The target was a Gp53 family protein from Bifidobacterium, or possibly one domain of it. The site took in a helical face bearing Arg37, Ile38, Trp41 and His42, a strand carrying Thr7 and Asp9, and a loop around Pro117.

Target sequence: MSTHVITIDIPKHLWKNDNGSHGNWYAHNRLMQTLKRIGAWHAASYRNEHQHVSFQHCRLDVYVQYPPRGRNRADPSNADNIGKPIIDGFTQAGLWPDDNWQHVEGPFYRMSPTLAPPGLHRLEFHITETERPQQ

Starting minibinder, 85 residues: MSEANKILSFVVEDEDGDEYLFFVKLKSKGKWEVYAPDLSSGDENSYKPVKVFKVEEDDPIERFFEVSKKGKKLAKKVLKELLKR

Structure prediction before any mutation:
């Protein structure tokens, strides 16, 4: 058993912590679509390199690395806001057959002690295969 | 791994402000490949390699900025060619 890791670097302009801009639902929807495409592409790339793997049962831990810059503030609400559409992209790309909670346990967001490089946030999606014997 | 960044993504805008998602992927030491949307494909998640560029920066911070800068510049050129502007 091994942990599979997909690492996605989110540039500053796609990590929407910008206060006061949430009133534009067109911009919000566009961001969600962009993040979903990023997730789908990363998952498709991963599957192409790993025999088109599809995880039937797994646990998903997401380690969030924040950049060192600024006031060292973490924004836990933004992690899920960013991670959720990416995970939808994983599902779209066939990384697992279905994204319901019973097949994919999680996501469980965790604060990484490691900082991301300046200018970006880094999400490490750790996928741990779980037992198949439910059948 | 946690310190190695193999893929970066970014948005490029055309002259009308329409946004297009591009990727750059590390292919070998210092060699990066630009992936553009495959506009001829029916699959909205279809991307194809279009350009290769080199970044020989050893510092991870400077490497990130150089890869992003060169990748975006090439992606803008590719986008103009794809849209025939």
């Amino acid at each position: 058993m091994s942990t599979h890791v997909i690492t996605i670097d989110i540039p500053k302009h796609l990590w929407k912590n910008d206060n006061g801009s949430h009133g534009n639902w067109y911009a919000h929807n566009r961001l969600m679509q962009t993040l979903k495409r990023i997730g789908a592409w990363h998952a498709a790339s991963y599957r192409n390199e790993h025999q088109h793997v599809s995880f039937q049962h797994c646990r998903l831990d997401v380690y969030v690395q924040y950049p060192p810059r600024g006031r060292n503030r973490a924004d836990p609400s933004n992690a899920d806001n960013i991670g959720k559409p990416i995970i939808d992209g994983f599902t779209q790309a066939g990384l697992w057959p279905d994204d319901n909670w019973q097949h994919v346990e999680g996501p469980f967001y965790r604060m990484s002690p490691t900082l991301a490089p300046p200018g970006l946030h880094r999400l490490e999606f750790h996928i741990t295969e779980t037992e198949r014997p439910q059948q | 791994m946690s310190e190695a960044n193999k893929i970066l993504s970014f948005v490029v805008e055309d002259e009308d402000g329409d946004e297009y998602l591009f990727f750059v992927k590390l292919k070998s030491k210092g060699k990066w490949e630009v992936y553009a949307p495959d506009l001829s494909s029916g699959d909205e998640n279809s991307y194809k390699p279009v350009k290769v560029f080199k970044v020989e920066e050893d510092d991870p911070i400077e490497r990130f900025f150089e890869v992003s800068k060169k990748g975006k510049k090439l992606a803008k050129k590719v986008l103009k060619e794809l849209l025939k502007r």

All structures and binding outcomes here were computed from modelled interfaces, not measured. Each variant was made from, and compared with, the best design so far, called the template.

## Variant 1: positions 44 and 61

The binder received Glu44→Pro in a loop and Ile61→Leu in its helix. Glu44 had formed a salt bridge with target Arg37, and Ile61 had rested against target Pro118. With these mutations, the binder likely ranked above the starting design, and it became the template.

Pro44 only grazed Arg37, while Leu61 met Pro117. Binder Ala4 and Val11 also reached target Arg122 and Leu14, respectively. The salt bridge appeared dispensable, though neither mutation could be credited alone.

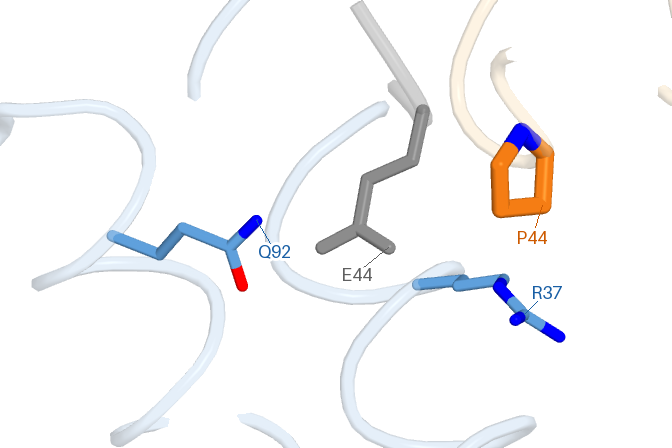
Glu44→Pro near target Arg37 and Gln92, with the old side chain gray, the new one orange and target residues blue. Only one of the repeated predictions is pictured each time, with dashes for its possible hydrogen bonds; only those that persist from model to model count as bonds in the text.

## Variant 2: positions 4, 7 and 21

This variant combined Ala4→Ser, Ile7→Val and Leu21→Val. Loop residue Ala4 had touched target Thr7 and Arg122. From the binder's sheet, Ile7 had covered target Trp41 and His42, and Leu21 had covered Arg37 and Ile38.

Predicted affinity fell far below the template's, and the complex could not be modelled reliably. Shortening both sheet side chains may have left gaps against the helical face.

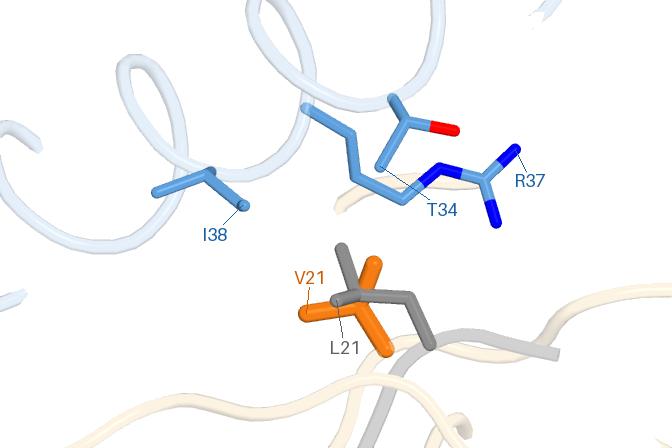
Leu21→Val beside target Thr34, Arg37 and Ile38.

## Variant 3: position 35

Tyr35→Arg replaced a third-strand ring that lay against target Trp41. The predicted hold on the target was much looser, with no dependable binding arrangement. Arginine can stack on tryptophan, but here a flexible, charged chain was apparently a poor substitute for the ring.

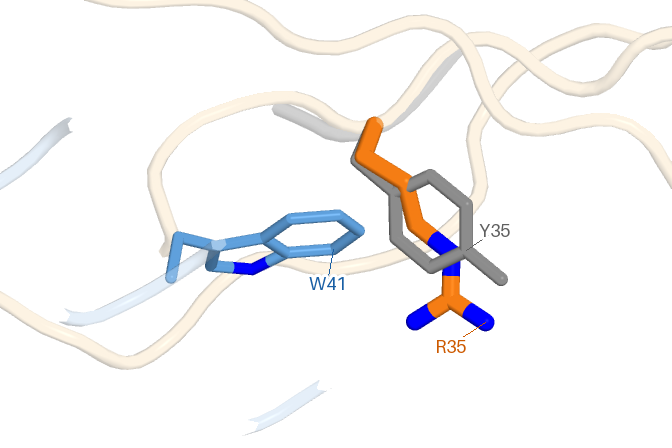
Tyr35→Arg beside target Trp41.

## Variant 4: positions 4, 47 and 64

The mutations were Ala4→Val, Tyr47→Phe and Phe64→Tyr. Ala4 had touched target Thr7 and Arg122, fourth-strand Tyr47 had met Trp41, and helical Phe64 had lain against Pro117 and Leu120. The variant likely ranked alongside the template, which was kept.

Val4 just brushed Arg122, Phe47 stayed on Trp41, and Tyr64 kept Pro117 but not Leu120. Keeping the rings probably preserved most of the packing.

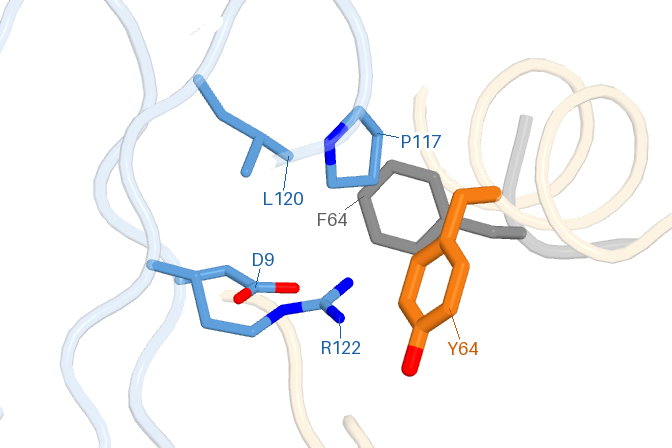
Phe64→Tyr among target Asp9, Pro117, Leu120 and Arg122.

## Variant 5: position 57

Glu57→Gly altered a binder loop residue with no lasting target contact. Predicted affinity improved, and this became the template.

Gly57 also stayed clear of the target. Binder Asn5 gained hydrogen bonds to target Asp9 and the Thr7 backbone, while Ala4 left Arg122. Any benefit was presumably indirect, perhaps through the loop's added freedom.

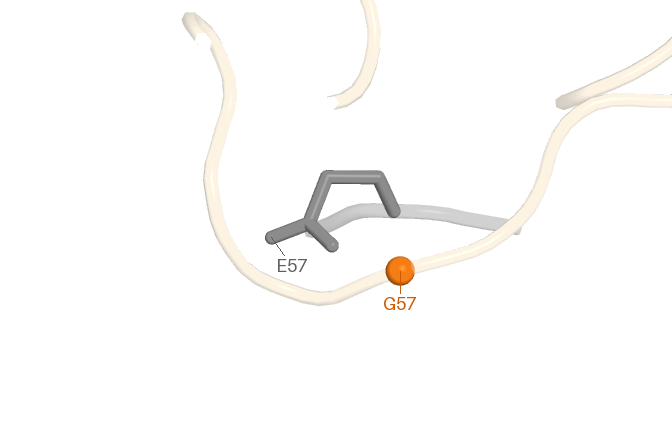
Glu57→Gly, with no target residue near enough to draw.

## Variant 6: positions 23 and 64

Phe23→Met and Phe64→Met exchanged rings for flexible chains. Second-strand Phe23 had contacted target Ile38 and Trp41, and Phe64 had contacted Pro117 and Leu120.

The predicted hold was far looser, and the binder's placement uncertain. Methionine is hydrophobic but lacks a broad, flat face, which may have mattered at either position.

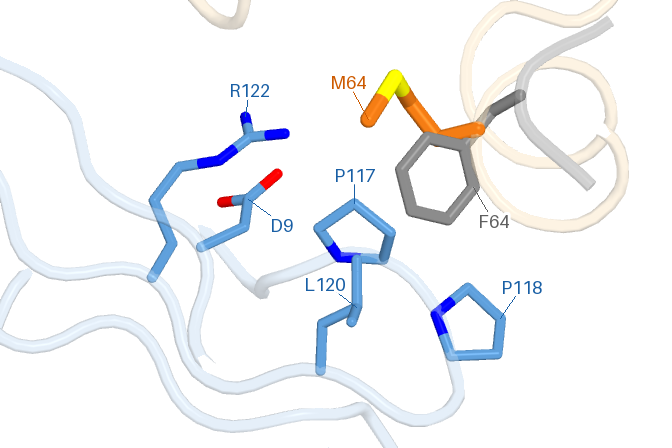
Phe64→Met among target Asp9, Pro117, Pro118, Leu120 and Arg122.

## Variant 7: positions 5, 7 and 47

Next came Asn5→His, Ile7→Leu and Tyr47→Phe. Loop residue Asn5 had hydrogen-bonded to target Asp9 and the Thr7 backbone, Ile7 had covered Trp41 and His42, and Tyr47 had met Trp41. The variant likely ranked far below the template, and no trustworthy complex emerged.

Phe47 had been tolerated in variant 4, so suspicion fell on the others. Histidine may have fitted poorly, or leucine may have lacked the β-branched shape that suits a strand.

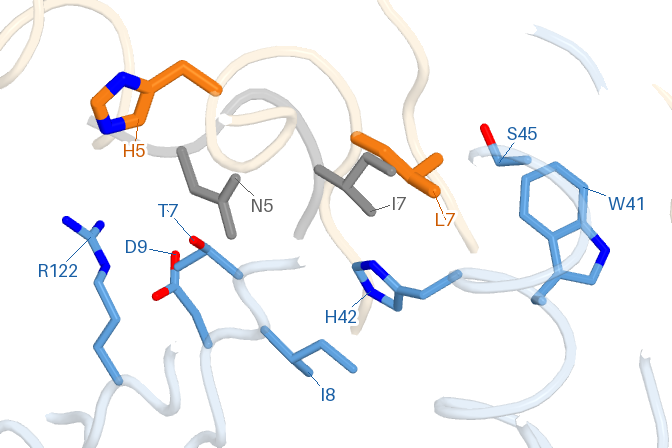
Ile7→Leu and Asn5→His near target Thr7, Asp9, Trp41 and His42.

## Variant 8: positions 5, 8 and 27

This set was Asn5→Ser, Leu8→Gln and Lys27→Leu. Asn5 had bonded to target Thr7 and Asp9, first-strand Leu8 had skimmed Asp9, and second-strand Lys27 had made no consistent contact. Predicted affinity dropped steeply from the template's.

Ser5 only brushed Thr7 and Asp9, Gln8 and Leu27 stayed off the target, and binder Leu21 picked up target Thr34. Losing Asn5's hydrogen bonds may have contributed, but the cause was not isolated.

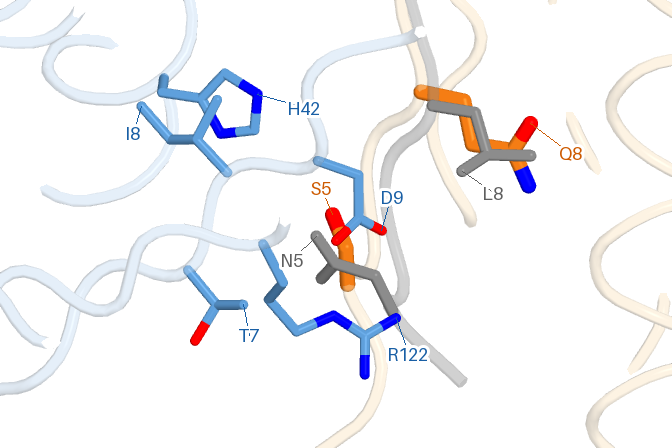
Asn5→Ser and Leu8→Gln near target Thr7, Ile8 and Asp9.

## Variant 9: positions 40, 47 and 64

Ser40→Glu, in a loop off the interface, accompanied Tyr47→Phe and Phe64→Tyr. Tyr47 had lain against target Trp41, and Phe64 against Pro117 and Leu120. The predicted hold was much tighter, making this the template.

Glu40 stayed off the target, Phe47 kept Trp41, and Tyr64 touched Pro117 and hydrogen-bonded to target Asp9, a bond that binder Asn5 lost. The backbone of binder Val11 bonded to target His13. The new tyrosine bond plausibly helped, but the same ring changes had brought neither that bond nor a gain in variant 4, so context seemed to matter.

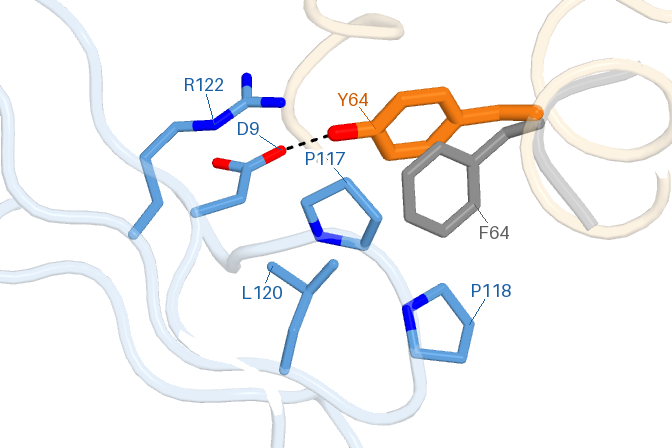
Phe64→Tyr with target Asp9, Pro117, Pro118, Leu120 and Arg122.

## Variant 10: positions 5, 8 and 16

Asn5→Ser and Leu8→Gln returned with Asp16→Asn, in a loop clear of the target. Asn5 had bonded to the target's Thr7 backbone and touched Asp9, while Leu8 had grazed Asp9 and Leu120. The variant likely ranked level with the template and was not carried forward.

None of the new residues made lasting contact. Binder Ser2 lost its bonds to target Gln65 and Leu115, while Tyr64 gained Leu120. Variant 8's drop may therefore have come from Lys27→Leu, or from the older template depending more on Asn5.

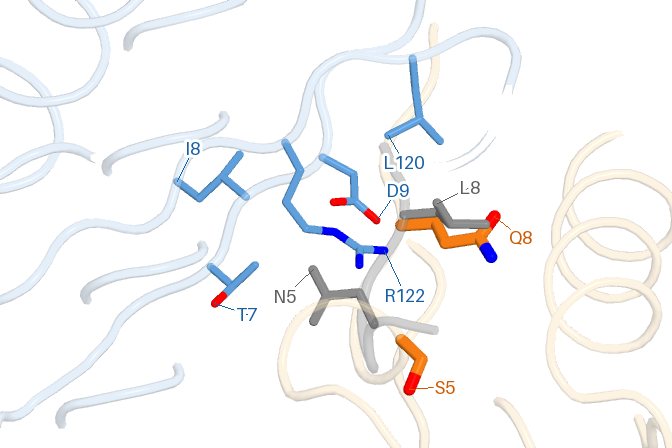
Asn5→Ser and Leu8→Gln near target Thr7, Asp9, Leu120 and Arg122.

## Variant 11: positions 10, 51 and 67

The binder received Phe10→His, Lys51→Glu and Val67→Ala. First-strand Phe10 had skimmed target Pro11 and His13, while fourth-strand Lys51 and helical Val67 lay off the interface. Predicted affinity rose, and the variant became the template.

No new side chain engaged the target. Binder Val11 lost its bond to target His13, and Glu19 its salt bridge with target Arg30. The contacts did not explain the gain.

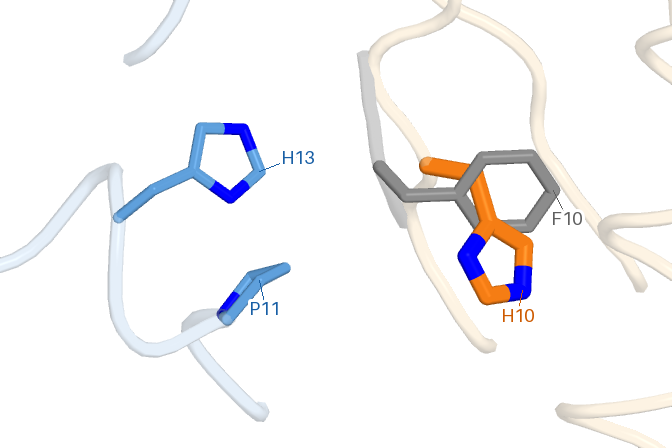
Phe10→His beside target Pro11 and His13.

## Variant 12: positions 7, 9 and 61

Ile7→Thr and Ser9→Asp on the first strand came with Leu61→Ile. Ile7 had covered target Trp41 and His42, Ser9 had touched Ile38, and Leu61 had brushed Pro117.

The predicted hold was far looser, with no convincing docking arrangement. Burying a hydroxyl and a charge against a largely nonpolar surface was probably costly.

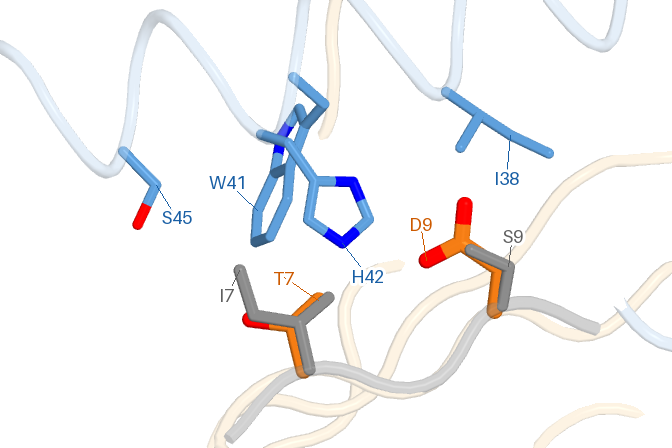
Ser9→Asp and Ile7→Thr, laid onto the earlier design's pose, near target Ile38, Trp41, His42 and Ser45.

## Variant 13: position 9

Ser9→Ile enlarged the small binder side chain facing target Ile38. The variant likely ranked about even with the template, which stayed.

Ile9 reached target Pro11 and His42 as well as Ile38, and binder Phe23 gained His42. There seemed to be room for a hydrophobic group, but no clear reward for filling it.

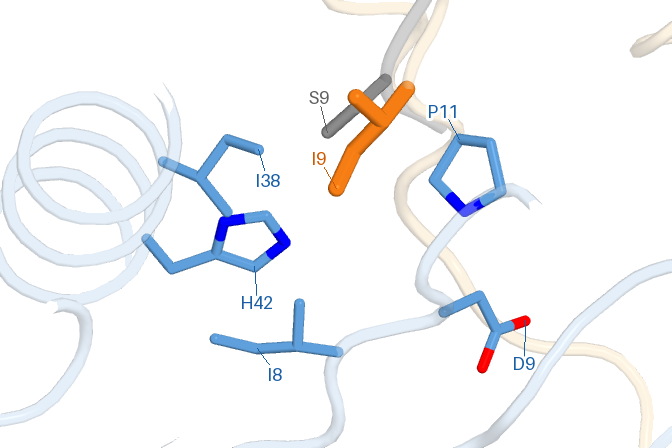
Ser9→Ile among target Pro11, Ile38 and His42.

## Variant 14: position 64

Tyr64→Glu replaced the helical residue hydrogen-bonded to target Asp9. Predicted affinity diminished sharply against the template.

Glu64 formed a salt bridge with target Arg122 but sat close to the likewise negative Asp9. Binder Asn5 regained its bond to Asp9, while Ser2 and Glu3 lost theirs to target Gln65, Leu115 and Arg122. Repulsion and loss of the ring probably outweighed the salt bridge.

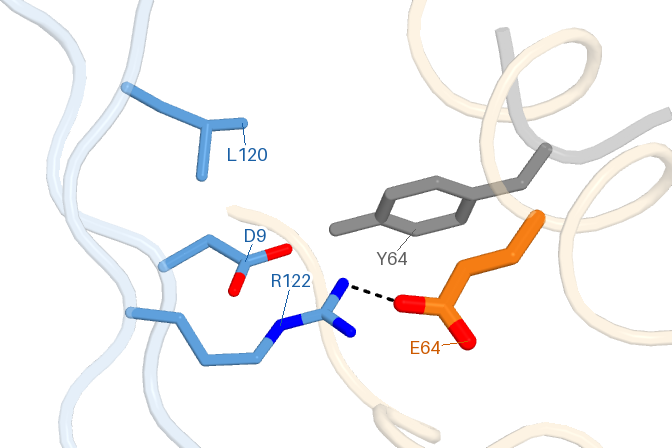
Tyr64→Glu among target Asp9, Leu120 and Arg122.

## Variant 15: positions 3, 5 and 23

This variant carried Glu3→Asp, Asn5→Val and Phe23→Lys. The backbone of loop residue Glu3 had bonded to target Arg122, Asn5 had engaged Thr7 and Asp9, and Phe23 had covered Ile38 and Trp41.

The predicted hold was much looser, and the binding mode unresolved. A lysine charge in the hydrophobic centre was the likeliest cause, though it was not tested alone.

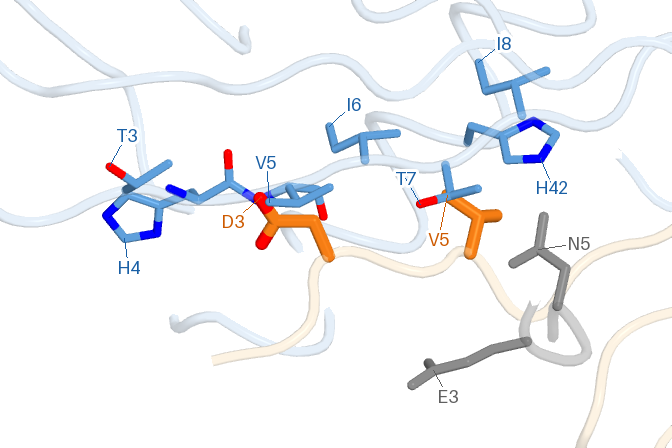
Asn5→Val and Glu3→Asp, laid onto the earlier design's pose, near target Val5, Ile6, Thr7 and Ile8.

## Variant 16: positions 7, 9 and 23

The mutations were Ile7→Phe, Ser9→Trp and Phe23→Val. Ile7 had contacted target Trp41 and His42, Ser9 had contacted Ile38, and Phe23 had spanned Ile38 and Trp41. The variant likely ranked below the template.

Phe7 extended to target Ser45. Trp9 spread over Pro11, Ile38, Trp41 and His42, hydrogen-bonding to the last, while Val23 kept only Trp41. Binder Leu21 traded target Arg37 for Thr34, and Lys25 left Trp41. The added bulk may have disturbed its neighbours without making up for Phe23.

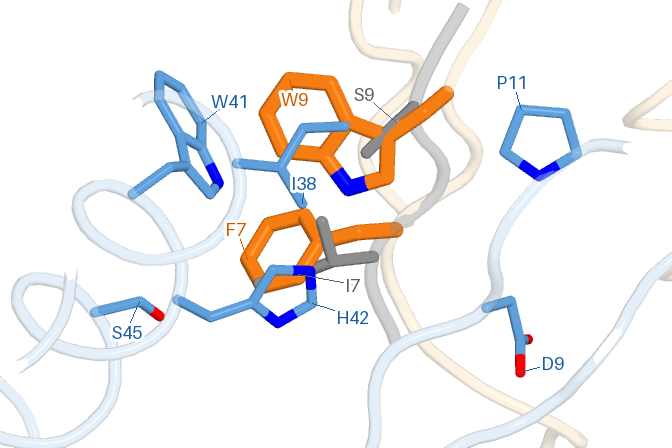
Ser9→Trp and Ile7→Phe near target Pro11, Ile38, Trp41, His42 and Ser45.

## The resulting design

Variant 11 was the best overall, with a confidently modelled interface and predicted binding far better than the start's. It carried Phe10→His, Ser40→Glu, Glu44→Pro, Tyr47→Phe, Lys51→Glu, Glu57→Gly, Ile61→Leu, Phe64→Tyr and Val67→Ala.

Final sequence: MSEANKILSHVVEDEDGDEYLFFVKLKSKGKWEVYAPDLESGDPNSFKPVEVFKVEGDDPLERYFEASKKGKKLAKKVLKELLKR

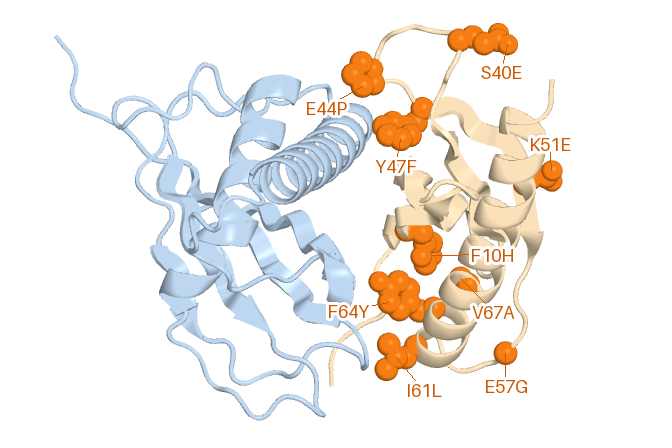
The whole final complex, target pale blue and binder pale orange, with side chains that differ from the start as orange spheres.

The predictions favored a hydrophobic sheet over target Ile38, Trp41 and His42, built from binder Ile7, Leu21, Phe23, Tyr35 and a ring at 47, with serine or isoleucine at 9. At its edge, binder Lys25 bonded to target Ser45 and Glu49. They also favored tyrosine at binder position 64, hydrogen-bonded to target Asp9, with Phe65 against the target's prolines and the N-terminal loop bonded to target Thr7, Gln65, Leu115 and Arg122.

They disfavored arginine at 35, an acid facing Asp9, and combinations that shrank the central side chains or made them polar, although positions 7, 21 and 23 were never changed alone. Neither extra bulk nor an added salt bridge guaranteed tighter predicted binding.